Stepwise changes to a nanobody against a Uma2 family endonuclease

Target, a Uma2 family endonuclease from Eubacteriales: MDKNNLGELLYAPTDVLLTEKDKPQPDIMFISKERLDIITDNYIKGAPDLVIEILSPSTGKWDRVKKSRLYYKHGVKEYWIVDPDYKVIEVFTPGEKNWNLFQSYDAEVILVSPLLSGLEIQLKDIFK

Starting nanobody, numbered sequentially: QVQLQESGGGSVQAGGSLRLSCVASGSTSGINETDWYRQAPGKQRELVAGIESNGDTDYGDFVKGRFTISRDNAKNTVYLQMDSLKPEDTAVYYCAAWEIPNPFYFETYWGHGTQVTVSS

Structure prediction before any mutation:
């Protein structure tokens, strides 16, 4: 069930200020309506609730694990890795020591966020 | 396996100082970074400061120069010097250690926490 205005969706390039030194630019992020005060004119002050990263041919293994750890470290509540070649999305939620895989979705499935009840995303909108 | 023990918490008046210690034991040679977190009642746990194995440091935006993280390798201990304390710094402070043994995996170890209370 899609409820009205759960929050804001934002796209790269938008800096997320996690620390004085760590300022990543997630491909897509979602910030719940209770936390919209972290959105400023030019950047986000703190961790988004949902981060979505889209793999590219140049994505290195170390870059992937470092970004994954960075988002886990700062309390991101839900993390998606999108593989555009295989048209698969893996949805992760925080575990005790690392991310836990919640579910994999392929292109023919409506993705439902376990954290953000009512948020539904058709995968065709991601895989354009 | 890594075990972490925090100490140095307590009560202090606003404007005061405290030094927290985090002693690591076990298989500590693989630790890539050690961080301090805090969690106040009803709030999310948030990063306060971190120190990498190479000595690089980083701080949460709210610290604004008031806290200093440092490490004594001989004692396997990471310190958080907290100066100019404010009532809003009241929280349980946690030590965390991170290992990234390969490009496919990271692992986090947590301490039990130490209470810091700052009264006005």
């Amino acid at each position: 069930m899609d409820k009205n205005n759960l929050g804001e969706l934002l796209y790269a390039p938008t800096d997320v200020l996690l620390t004085e030194k760590d300022k990543p630019q997630p491909d897509i992020m979602f910030i719940s309506k209770e936390r919209l005060d972290i959105i400023t004119d030019n950047y986000i002050k703190g961790a988004p609730d949902l981060v979505i990263e889209i793999l590219s041919p140049s994505t290195g293994k170390w870059d992937r694990v470092k970004k994954s750890r960075l988002y886990y470290k700062h309390g991101v509540k839900e993390y998606w890795i999108v593989d555009p070649d295989y048209k698969v999305i893996e949805v992760f939620t925080p575990g005790e020591k690392n991310w836990n895989l919640f579910q994999s979705y392929d292109a023919e499935v409506i993705l439902v966020s376990p954290l953000l009840s009512g948020l539904e995303i058709q995968l065709k909108d991601i895989f354009k | 396996q890594v075990q972490l023990q925090e100490s140095g918490g307590g009560s202090v008046q606003a404007g005061g100082s405290l030094r927290l210690s985090c002693v690591a034991s076990g298989s500590t040679s693989g630790i890539n970074e050690t961080d301090w977190y805090r969690q106040a009642p009803g709030k999310q746990r948030e990063l306060v400061a971190g120190i990498e194995s190479n000595g690089d440091t980083d701080y949460g935006d709210f610290v604004k120069g008031r806290f200093t993280i440092s490490r004594d390798n001989a004692k396997n201990t990471v310190y958080l010097q907290m100066d100019s304390l404010k009532p809003e710094d009241t929280a349980v402070y946690y030590c965390a250690a991170w290992e990234i043994p390969n490009p496919f995996y990271f692992e986090t170890y947590w301490g039990h926490g130490t209470q810091v209370t700052v009264s006005s």

All structures and outcomes here are computed predictions, untested by experiment.

1. The first change, D35S, replaced a CDR1 aspartate that formed a salt bridge with the target's Lys73. The substitution was predicted to enhance affinity and was carried forward. Ser35 made no lasting contact, so the contacts did not explain the gain. Perhaps, with the binder's Glu33 already paired with that lysine, a second carboxylate cost more to desolvate than it returned.

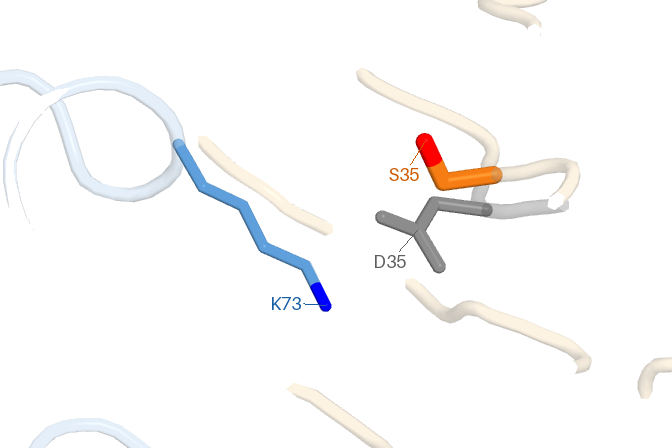
D35S beside target Lys73, with the old side chain gray, the new one orange and the target's residues blue. Each close-up shows one of several predicted models, with close polar atoms joined by dashes; the discussion ignores those that don't recur across predictions.

2. E33V removed the CDR1 glutamate that bridged the target's Arg69 and Lys73. All told, the variant was predicted to bind far more weakly, and Glu33 stayed. The nanobody could no longer be placed reliably on the target. These basic residues lie a helical turn apart, where one carboxylate can serve both, and valine probably left them without a partner.

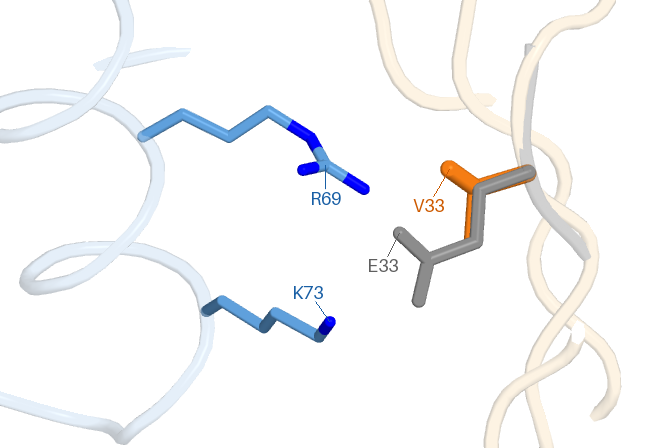
E33V laid onto the earlier design's pose, with target Arg69 and Lys73.

3. P103L changed a CDR3 proline that rested against the target's Lys61 and Trp62. The variant was modelled as binding worse and was dropped. Leu103 touched only Trp62. The binder's Ile100 and Phe106 also lost target Trp62 and Ser68, respectively, and its Glu107 lost a salt bridge to target Lys97. The branched leucine may have shifted the whole loop.

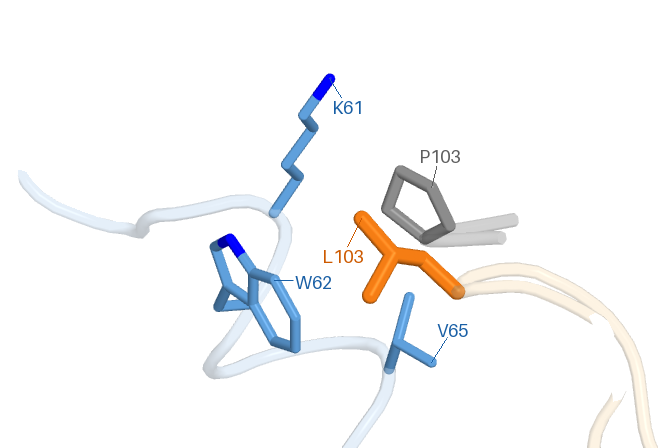
P103L with target Lys61, Trp62 and Val65.

4. I100L swapped isomers at a CDR3 position lying against the target's Trp62 and Arg69. With it, the nanobody was expected to rank below the best design so far, so Ile100 remained. Leucine reached the same residues, leaving no obvious cause, though isoleucine's branch nearer the backbone may have fitted more snugly.

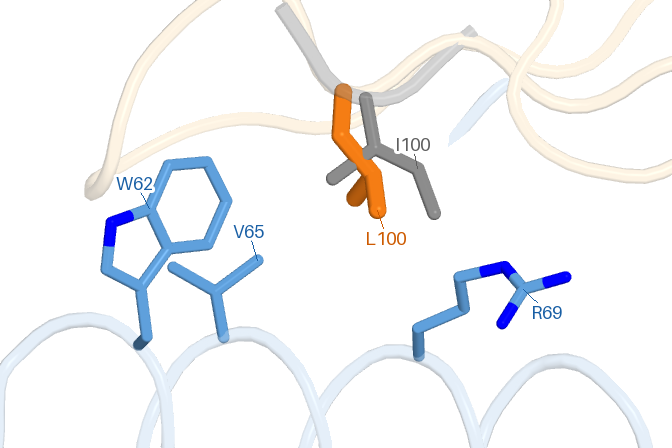
I100L with target Trp62, Val65 and Arg69.

5. T108E altered a CDR3 threonine that leaned on the target's Lys97 and hydrogen-bonded to its backbone through both main chain and side chain. The binder bearing T108E greatly underperformed the best design so far in the prediction and was set aside. No dependable binding geometry emerged. A long, charged side chain probably suited this close backbone pairing poorly, particularly with target Glu96 nearby.

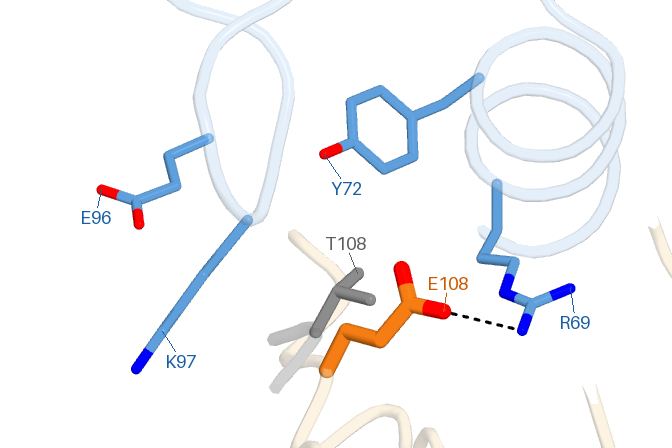
T108E with target Arg69, Tyr72, Glu96 and Lys97.

6. W98F shrank the CDR3 aromatic that sat against the target's Arg69, Tyr72 and Lys73. The substitution enhanced predicted affinity and joined D35S. Phe98 kept all those partners. The binder's Glu33 now also pressed against target Lys73, and its Glu52 paired with target Lys21 while approaching the like-charged Asp22. Binder Leu47 left target His74, and binder Thr57 and Asp58 lost hydrogen bonds to target Lys21 and Thr19. The smaller ring may have let the nanobody settle more comfortably on the helix.

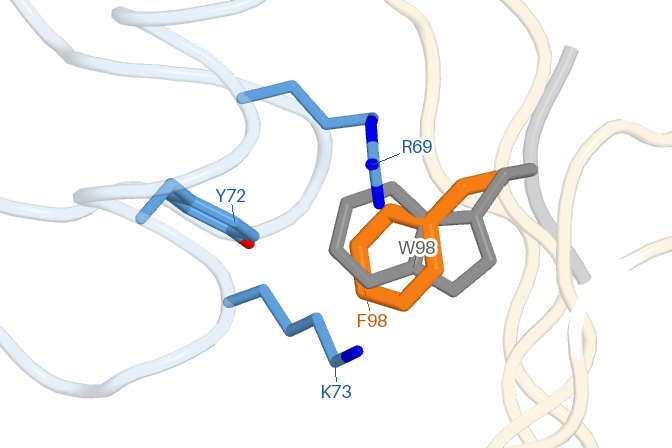
W98F with target Arg69, Tyr72 and Lys73.

7. This step combined E33D and T108V. Glu33 had bridged target Arg69 and Lys73, while Thr108 had touched target Tyr72 and Lys97 and bonded to the latter's backbone. Overall, the variant was computed to bind more strongly, and both changes were kept. Asp33 preserved the salt bridges, and Val108 retained the packing and main-chain hydrogen bond, suggesting that the hydroxyl was dispensable. Binder Leu47 regained target His74 and binder Asp56 met target Lys21, while binder Glu52 and Glu107 let go of target Lys21 and Lys97. Neither change could be credited alone.

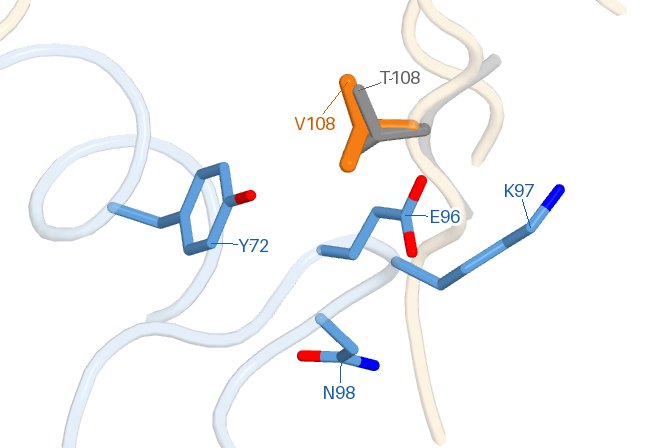
T108V with target Tyr72, Glu96, Lys97 and Asn98.

8. P103E returned to the CDR3 proline lying on target Lys61 and Trp62. The variant was predicted to bind about as well, and proline stayed. Glu103 held both contacts but formed no salt bridge with the lysine. The proline ring itself thus seemed unnecessary, provided the replacement preserved the packing.

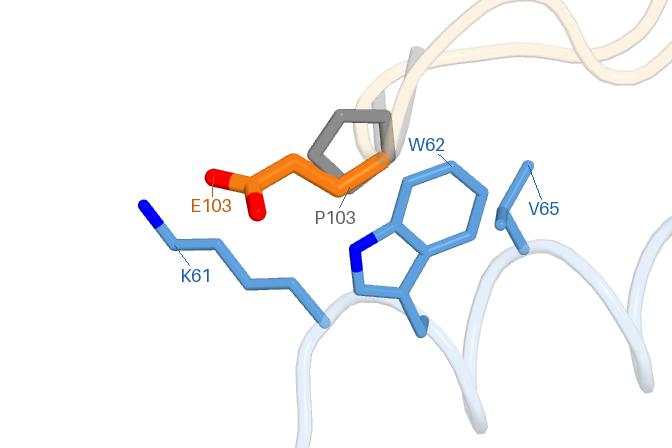
P103E with target Lys61, Trp62 and Val65.

9. D58G and F98M came together. Asp58, in CDR2, had touched target Thr19 and by now paired with Lys73, while Phe98 had covered target Arg69, Tyr72 and Lys73. With both changes, the nanobody's predicted binding ranked far below the best design so far, and neither was kept. Its position on the target became uncertain. Losing the charge, losing the ring or loosening CDR2 with glycine could each have contributed.

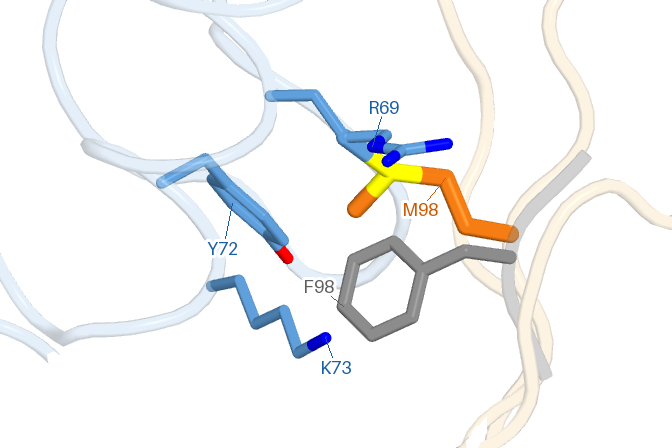
F98M with target Arg69, Tyr72 and Lys73.

10. F106N replaced the CDR3 phenylalanine nestled among the target's Ser68, Arg69, Tyr72, Asn98 and Trp99, its backbone hydrogen-bonded to Asn98. The binder bearing F106N fell far short of the best design so far in the model and was discarded. No well-defined complex was predicted. A small polar amide presumably could not fill this partly aromatic pocket.

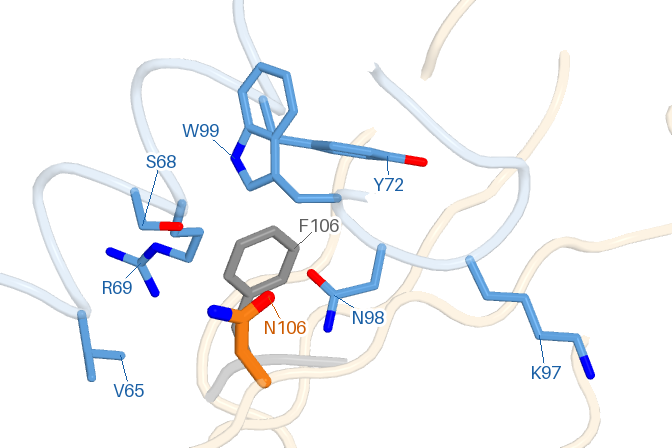
F106N with target residues including Ser68, Arg69, Tyr72, Asn98 and Trp99.

11. Y109R changed a CDR3 tyrosine that had no consistent contact with the target. The substitution was neutral for predicted affinity and was not adopted. Arg109 found no stable partner either, which probably explained why the added charge mattered so little.

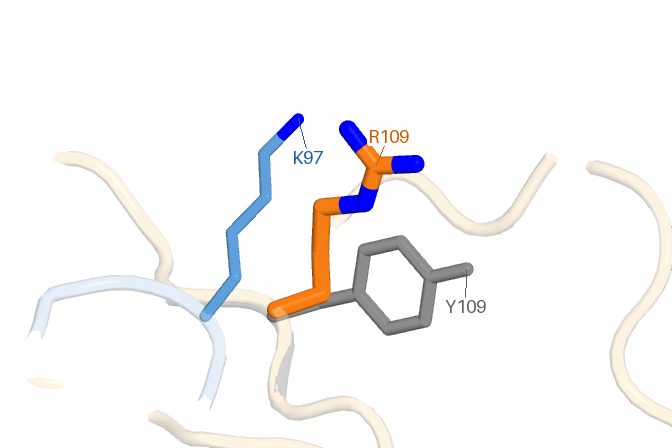
Y109R with target Lys97.

12. F106S put serine in place of the ring lodged between the target's helix and its Asn98 and Trp99. All told, the variant was expected to bind far more weakly, and Phe106 stayed. Ser106 kept only the backbone hydrogen bond to Asn98, and binder Val108 came away from target Lys97. In the framework, Arg45 gained hydrogen bonds to target Tyr72 and the Glu96 backbone, and the binder's Trp110 met Tyr72. These contacts apparently could not make up for the vacated pocket.

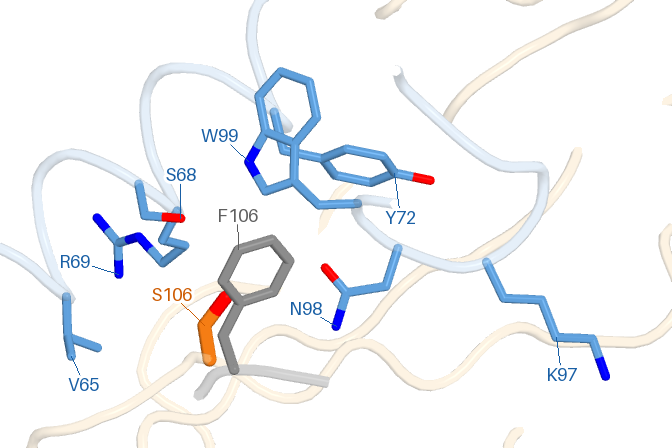
F106S with target residues including Ser68, Tyr72, Lys97, Asn98 and Trp99.

13. E52R and D56E both altered CDR2, where Glu52 sat near the target's like-charged Asp22 and Asp56 formed a salt bridge with target Lys21. The variant was predicted to bind much worse and was dropped. It gave no trustworthy arrangement from which to read contacts. Arginine might have relieved one repulsion only to meet another from target Lys21 or Arg69, or the longer Glu56 might have spoiled its pairing.

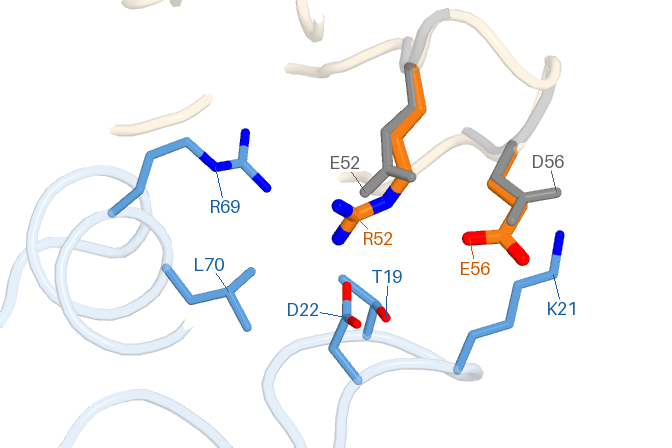
E52R and D56E laid onto the earlier design's pose, with target Thr19, Lys21, Asp22, Arg69 and Leu70.

14. S53N changed a CDR2 serine with no persistent target contact. With it, the nanobody was predicted to rank alongside the best design so far, and serine was retained. Asn53 likewise stayed clear of the target, so this mild polar swap probably had little to disturb.

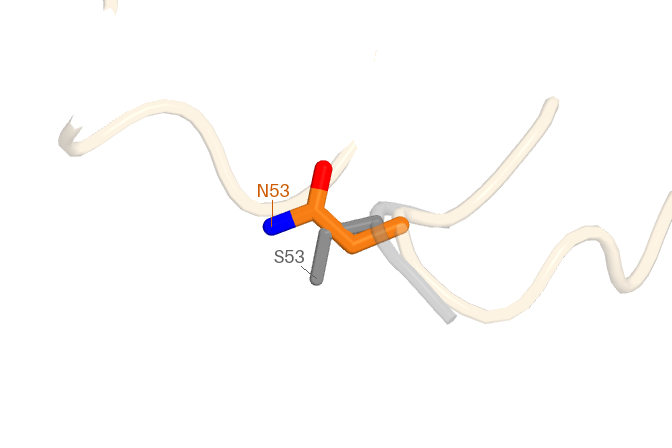
S53N, with no target residue close enough to draw.

15. F98H and F106W changed two CDR3 phenylalanines, the first lying on target Arg69, Tyr72 and Lys73, the second in the pocket beside target Trp99. The binder bearing both underperformed the best design so far in the prediction and was not kept. His98 hydrogen-bonded to target Arg69 but lost Tyr72. Trp106 kept the pocket contacts, adding target Val65 and a hydrogen bond to Ser68. Binder Glu107 regained target Lys97, while binder Ile100 lost target Val65 and Lys66. Either poorer packing by histidine or crowding by tryptophan could have outweighed the new bonds.

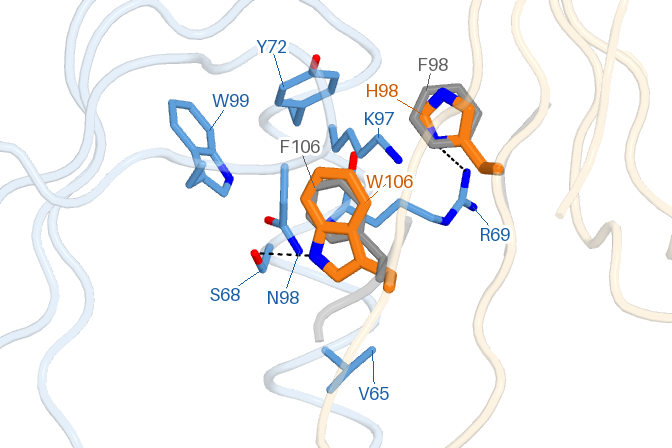
F106W and F98H with target residues including Val65, Ser68, Arg69, Tyr72 and Trp99.

16. F106E put a carboxylate where the ring had contacted target Ser68, Arg69, Tyr72, Asn98 and Trp99. The substitution sharply reduced predicted affinity and was rejected. The model settled on no convincing complex. Despite the nearby arginine, this pocket seemed to need nonpolar bulk, and burying a charge there was probably costly.

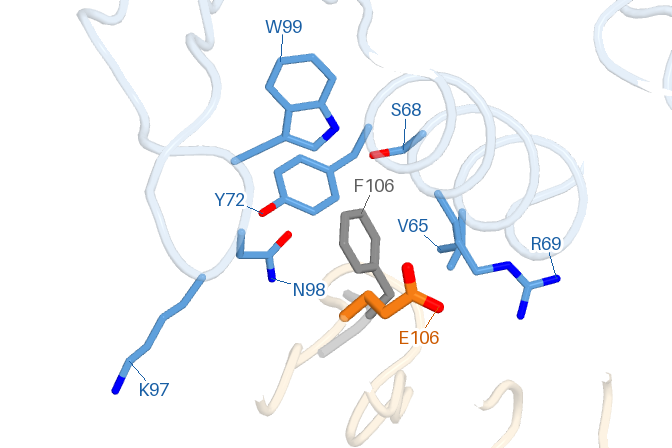
F106E with target residues including Ser68, Arg69, Tyr72, Asn98 and Trp99.

The best design overall carried E33D, D35S, W98F and T108V. It was predicted to bind far better than the starting nanobody, through a confidently modelled interface.

Final sequence: QVQLQESGGGSVQAGGSLRLSCVASGSTSGINDTSWYRQAPGKQRELVAGIESNGDTDYGDFVKGRFTISRDNAKNTVYLQMDSLKPEDTAVYYCAAFEIPNPFYFEVYWGHGTQVTVSS

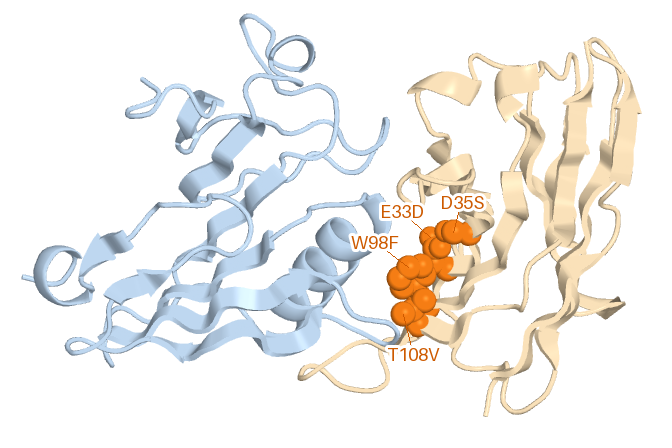
The whole final complex, with the target pale blue, the binder pale orange and the side chains that differ from the start as orange spheres.

Against this target, the predictions favored acids facing its basic side chains, together with a closely fitted hydrophobic CDR3. Binder position 33 called for a carboxylate to pair with target Arg69 and Lys73, whereas serine did better than aspartate at 35. The binder's Asp56 and Asp58 added salt bridges to target Lys21 and Lys73, though neither was tested alone.

In CDR3, the predictions favored phenylalanine at 98 against the target helix, isoleucine at 100 beside target Trp62, and phenylalanine at 106 in the pocket by target Tyr72 and Trp99. Position 108 suited a compact, uncharged, beta-branched residue that preserved the backbone pairing with target Lys97. Positions 53 and 109 tolerated the changes tried, and 103 accepted glutamate. The changes to avoid were small polar or acidic residues at 106, valine at 33, glutamate at 108 and leucine at 100 or 103, along with the pairs D58G with F98M, E52R with D56E, and F98H with F106W.